Fitting a nanobody to a BrnT family toxin

Let us begin with a leucine. It sits in a helix of our target, a BrnT family toxin from Acetobacteraceae, and our starting nanobody reaches it from three directions: CDR1, CDR3 and the framework. The structures and the effects on binding that follow are all computed, not measured.

Here is the target: MFDWDDAKSDRCFAERGFDFAYAARLFLGDVLERVDDRHDYGETRIQAAGQIDGRPFMVVYTQRDDVTWIISARFMHQKEWNRWQE

And here is the starting nanobody: QVQLVESGGGSVQAGGSLRLSCAASGSGFSILISGWYRQAPGKQRELVAAITSSGGTDYADFVKGRFTISRDNAKNTVYLQMNSLKPEDTAVYYCKAVVQFRSQPLGRYTYWGQGTQVTVSS

We number residues sequentially along each chain. That leucine is the target's Leu28, met by the binder's Ile33, Leu47, Lys96 and Val98. Elsewhere, CDR1 and CDR2 lie against the target's Met1 and Phe2, the binder's Asp58 pairs with the target's Arg25, and its Arg108 with the target's Glu33. Each mutant is built on the best design so far and compared with it.

We start with T110D, in CDR3, which ranks about the same. Thr110 has no lasting contact with the target, and aspartate only brings a negative charge near the target's Asp30. The framework's Tyr37 gains contact with the target's Leu28, but with no net benefit we keep the starting design.

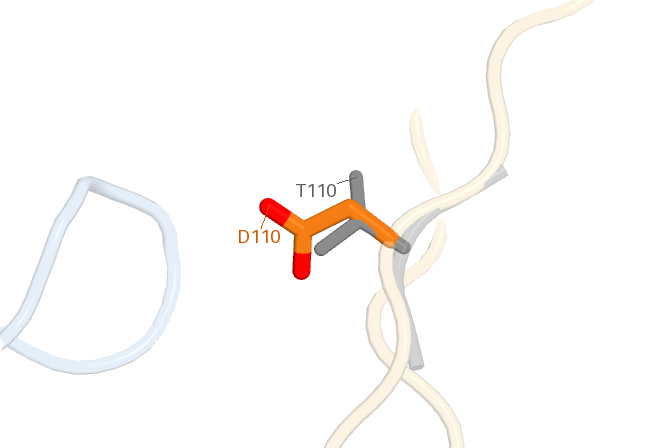
T110D has no target residue close enough to draw; in these close-ups the old side chain is gray, the new one orange and the target's residues blue. Here and below, any dashes link polar atoms that lie close in one sampled model; the text follows the consensus of the predictions, so the two can differ.

Next come S54T and D58S, both in CDR2, and the mutant ranks better. Ser54 only grazes the target's Phe2, whereas threonine hydrogen-bonds to its backbone. Asp58 has a salt bridge with the target's Arg25, but also lies near the target's Asp53. Serine still rests against Arg25 and hydrogen-bonds to it, without that likely repulsion. Either substitution could be responsible, and we carry both forward.

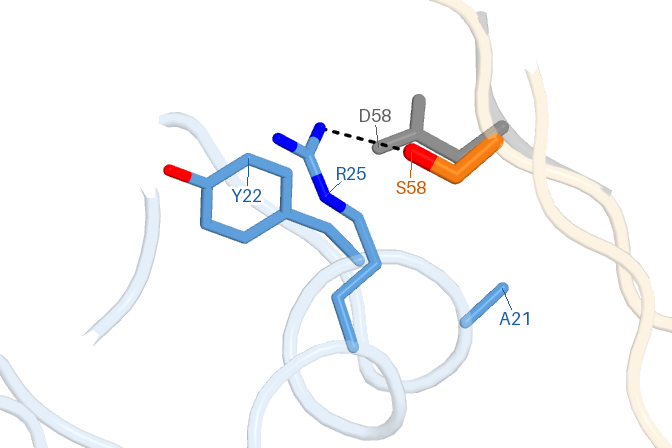
D58S with the target's Ala21, Tyr22 and Arg25, the old binder superposed on the new pose.

With I33P and G35I in CDR1 and V98F in CDR3, the design ranks far worse. No reliable pose is predicted, so we reason from the old contacts. Ile33 lies against the target's Phe2, Ala24 and Leu28, Val98 also meets Leu28, and Gly35 just brushes it. Proline may distort the loop, or the larger side chains may crowd the leucine. We cannot separate these possibilities.

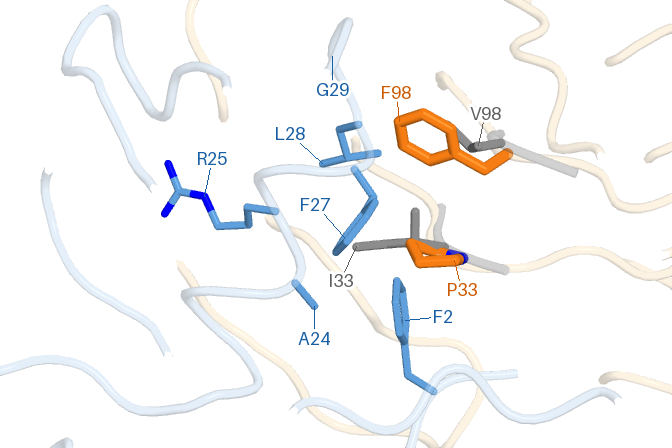
I33P and V98F, placed on the earlier pose, with the target's Phe2, Ala24, Arg25, Phe27, Leu28 and Gly29.

S58K ranks far worse, and its placement on the target is uncertain. The serine it replaces hydrogen-bonds to the target's Arg25. Lysine would put a long, positively charged side chain beside that arginine, so repulsion and crowding are both plausible.

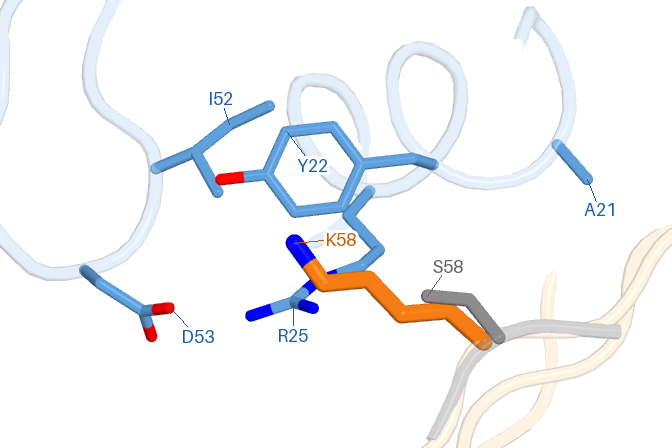
S58K, placed on the earlier pose, with the target's Ala21, Tyr22, Arg25, Ile52 and Asp53.

T52V, in CDR2, leaves the ranking essentially unchanged. Threonine sits against the target's Phe2, while valine lightly touches Phe2, Ala21 and Ala24. The two side chains have nearly the same shape, so the hydroxyl seems dispensable among these nonpolar neighbors. Thr52 stays for now.

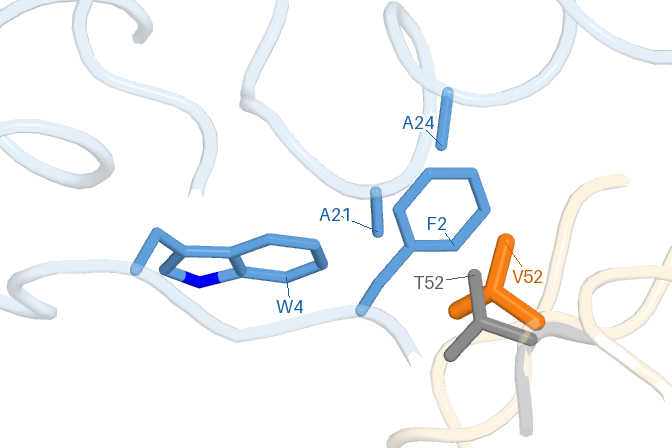
T52V with the target's Phe2, Trp4, Ala21 and Ala24.

Now take T52S with S58G: the pair ranks far worse, with no dependable pose. Serine lacks the methyl group of Thr52, which lies against the target's Phe2, and glycine gives up the side chain that meets the target's Arg25. Trimming both may leave CDR2 too little to grip with, though we cannot apportion the loss.

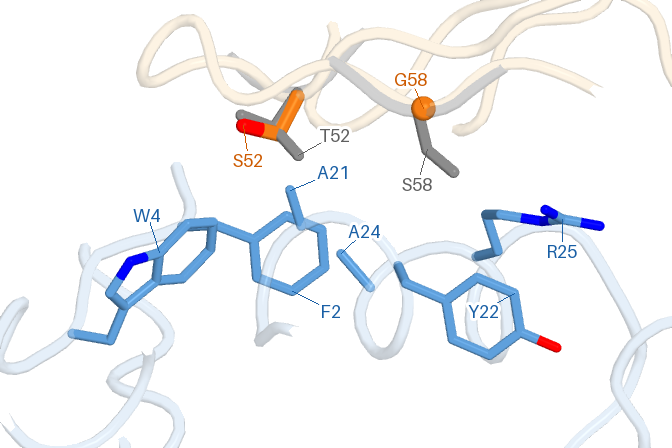
T52S and S58G, placed on the earlier pose, with the target's Phe2, Trp4, Ala21, Tyr22, Ala24 and Arg25.

The combination of S34V, S53R and K96P also ranks far worse and cannot be placed with confidence. Ser34, in CDR1, hardly reaches the target's Leu28. But Ser53 in CDR2 hydrogen-bonds to the backbone of the target's Phe2, and Lys96 in CDR3 to that of Leu28. Arginine may be too large for the first job, and proline has no donor for the second. Any of the three could contribute.

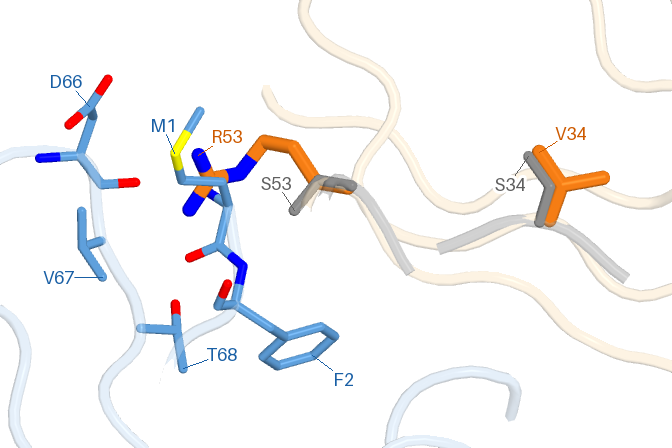
S53R and S34V, placed on the earlier pose, with the target's Met1, Phe2, Asp66, Val67 and Thr68.

S34T, by itself, ranks better. Serine skims the target's Leu28 and threonine has no consistent target contact, so the contacts do not explain the gain. Perhaps the branched side chain steadies the end of CDR1, next to Ile33. Thr34 joins the best design so far.

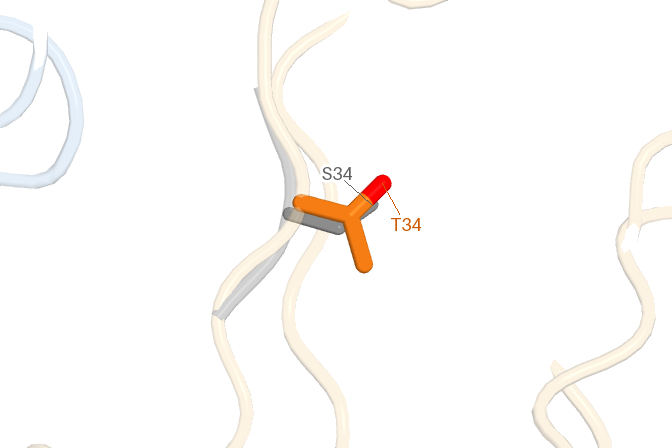
S34T, with no target residue near enough to be drawn.

Moving to CDR3, we find that R108W ranks worse. Arginine lies against the target's Phe27, forms a salt bridge with Glu33 and hydrogen-bonds to Tyr61. Tryptophan contacts the target's Phe27, Tyr61 and Thr68 but makes neither polar interaction, and the binder's Gln100 also loses a hydrogen bond to the target's Met1 backbone. Aromatic packing apparently cannot replace what arginine offers this partly charged patch.

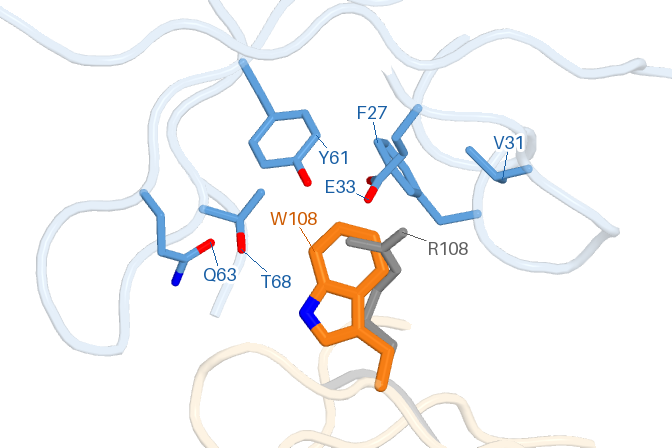
R108W with the target's Phe27, Val31, Glu33, Tyr61, Gln63 and Thr68.

Put S53T together with K96E, and the mutant ranks far worse. Threonine still touches the target's Met1, and glutamate still touches Leu28, but the hydrogen bonds to the backbones of Phe2 and Leu28 are both gone. Lysine can donate to a backbone carbonyl, whereas charged glutamate cannot, and threonine's extra methyl may misalign its hydroxyl. These bonds look important, although we have only lost them together.

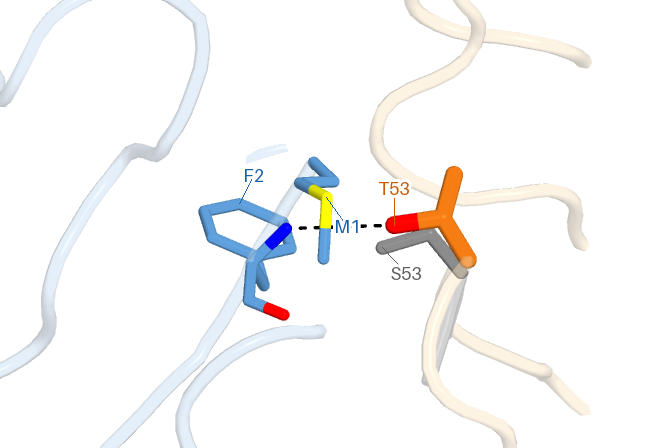
S53T with the target's Met1 and Phe2.

P105N, in CDR3, makes no real difference to the ranking. Proline just grazes the target's Gln63, and asparagine finds no regular partner. The bond from the binder's Gln100 to the target's Met1 disappears again, which suggests that it matters little. We retain the proline for now.

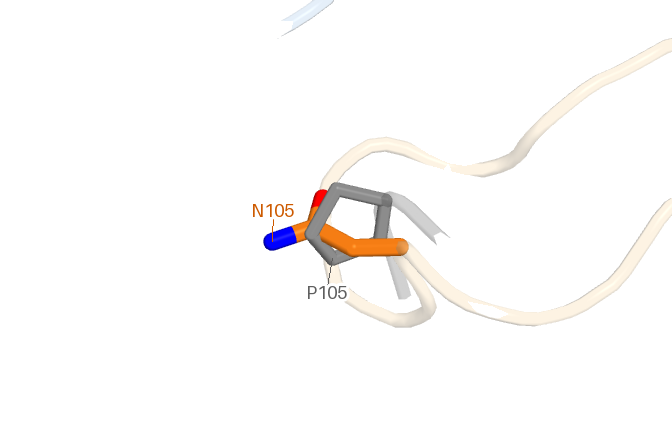
P105N, with no target residue within drawing range.

Back in CDR2, S58Y ranks worse. Tyrosine stays against the target's Arg25 but hydrogen-bonds to the target's Asp53 instead. Other contacts shift: the binder's Ile33 loses Phe2 and Ala24, its Leu47 moves from Arg25 to Leu28, and its Thr54 gains packing on Phe2. The large ring seems to win its new bond by unsettling the surrounding fit.

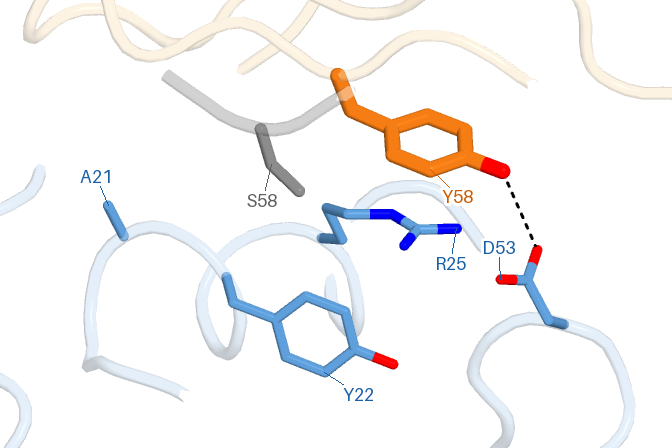
S58Y with the target's Ala21, Tyr22, Arg25 and Asp53.

Q100R, in CDR3, ranks worse as well. Glutamine's hydrogen bond to the target's Met1 backbone gives way to bonds from arginine to the target's Thr68 and the backbone of Asp66. These contacts do not account for the drop, and they remind us that new hydrogen bonds need not improve a design.

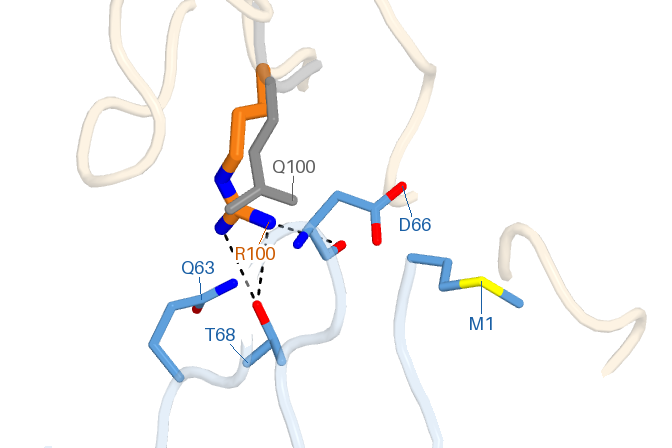
Q100R with the target's Met1, Gln63, Asp66 and Thr68.

Our next mutant combines T52V, P105N and G107E, and it ranks better. Valine lies against the target's Phe2 and Trp4, as threonine does by this stage. In CDR3, neither Asn105 nor Glu107 holds a target contact, and Gln100 loses its bond to the target's Met1. The contacts offer no clear explanation. T52V and P105N were each neutral earlier, which makes G107E a tempting candidate, but it is never tested alone and the substitutions may cooperate. All three go forward.

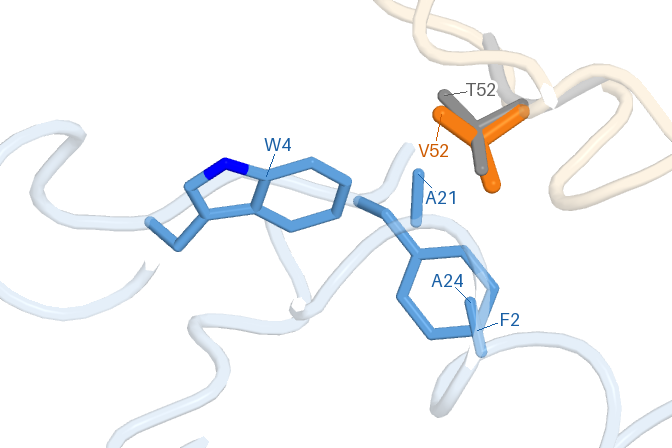
T52V with the target's Phe2, Trp4, Ala21 and Ala24.

I33Y ranks far worse, leaving no trustworthy pose. Isoleucine fits among the target's Phe2, Ala24 and Leu28, a nonpolar cluster well suited to a compact, branched side chain. Tyrosine is longer and has a polar tip, and probably cannot fit the same space.

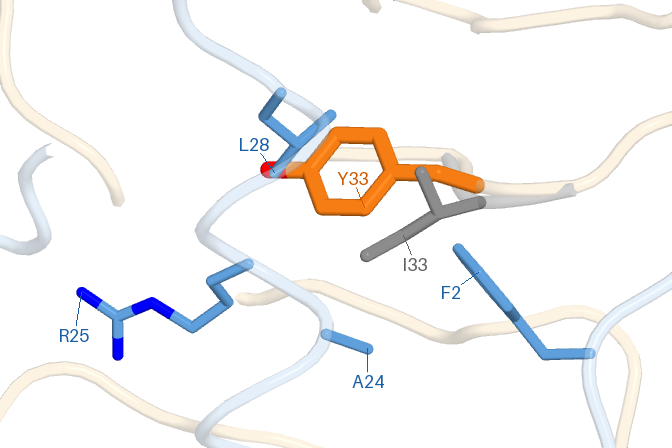
I33Y, placed on the earlier pose, with the target's Phe2, Ala24, Arg25 and Leu28.

Pairing S58D with Q100N gives a design that ranks far worse. Ser58 now rests against the target's Tyr22 and Arg25; aspartate restores the salt bridge with Arg25 but loses Tyr22. Asparagine hydrogen-bonds to the target's Thr68, which Gln100 only brushes. Meanwhile the binder's Ala50 leaves Arg25, and its Val52 gains the target's Ala21 and Ala24. The result fits the earlier improvement when Asp58 was removed, but neither comparison isolates that position.

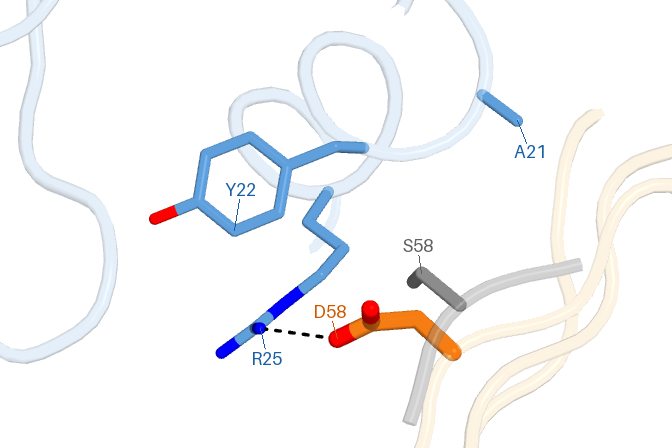
S58D with the target's Ala21, Tyr22 and Arg25.

For G35P with K96R, the ranking is far worse and the pose unresolved. Both positions lie by the target's Leu28. Arginine keeps the positive charge, but its broader tip may not reproduce lysine's bond to the backbone, while proline could disrupt the strand leading out of CDR1. Either might be enough.

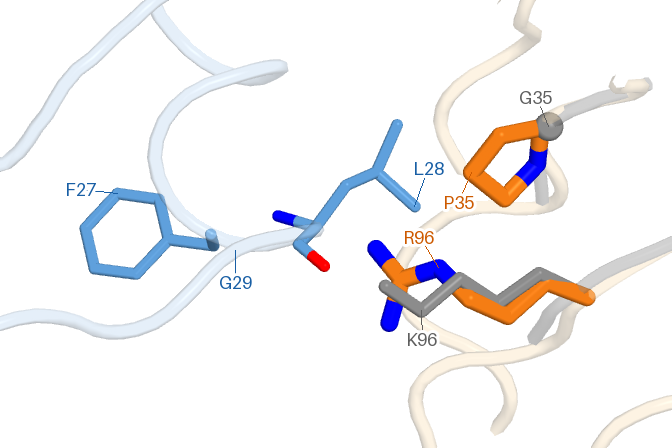
K96R and G35P, placed on the earlier pose, with the target's Phe27, Leu28 and Gly29.

V52M ranks far worse. Valine contacts the target's Phe2 and Trp4; methionine keeps Phe2 but trades Trp4 for Ala21 and Ala24. The binder's Ala50 loses the target's Arg25, and its Leu47 gains Leu28. Both side chains are nonpolar, so shape is the likely issue, with the longer methionine changing how CDR2 sits.

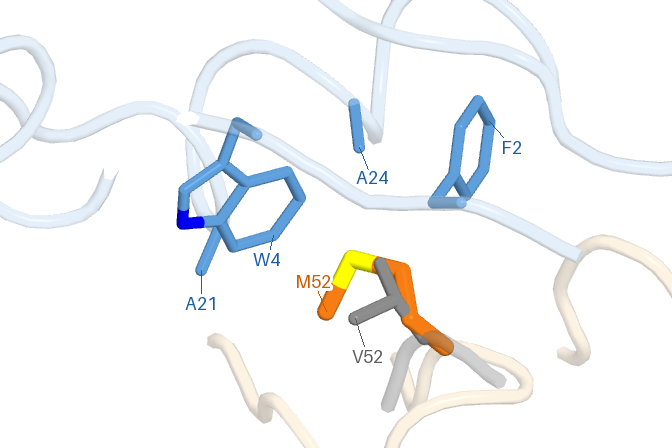
V52M with the target's Phe2, Trp4, Ala21 and Ala24.

That leaves the mutant that added T52V, P105N and G107E as the best overall, carrying S34T, S54T and D58S too. It ranks far better than the start, and its interface is predicted with confidence.

Here is its sequence: QVQLVESGGGSVQAGGSLRLSCAASGSGFSILITGWYRQAPGKQRELVAAIVSTGGTSYADFVKGRFTISRDNAKNTVYLQMNSLKPEDTAVYYCKAVVQFRSQNLERYTYWGQGTQVTVSS

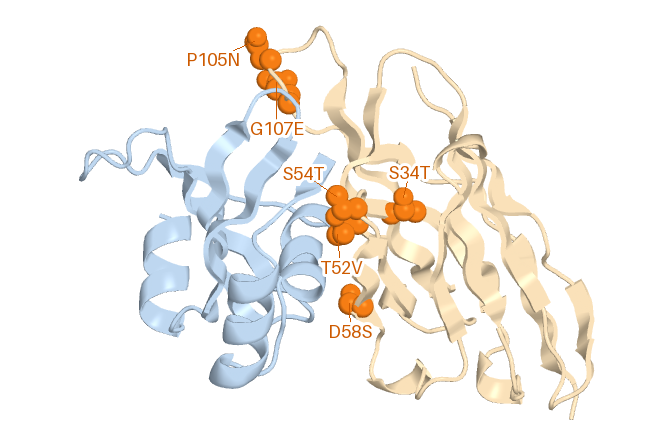
The final complex, with the target pale blue, the binder pale orange and the side chains that differ from the start as orange spheres.

So what does this target want? The predictions favor compact nonpolar side chains against its Phe2 and Leu28: isoleucine at binder position 33, supported by Leu32 and Val98, and valine or threonine at 52. They favor keeping hydrogen-bond donors for the backbone of those same two target residues, in the binder's Ser53 and Lys96. Beside the target's Arg25, small, neutral serine is the preferred choice at 58, and for the target's Phe27, Glu33 and Tyr61 it is arginine at 108. Around this core they favor Thr34 and Gln100, while Thr54, Asn105 and Glu107 have support only in combination.

The same predictions argue against extra bulk at binder positions 33, 52 and 58, against positive charge facing the target's Arg25, and against trading Arg108's polar interactions for aromatic packing. Every mutant that alters Gly35, Ser53 or Lys96 ranks far worse, though always with other substitutions present. Above all, they favor preserving the close fit over adding a salt bridge or hydrogen bond that disturbs it.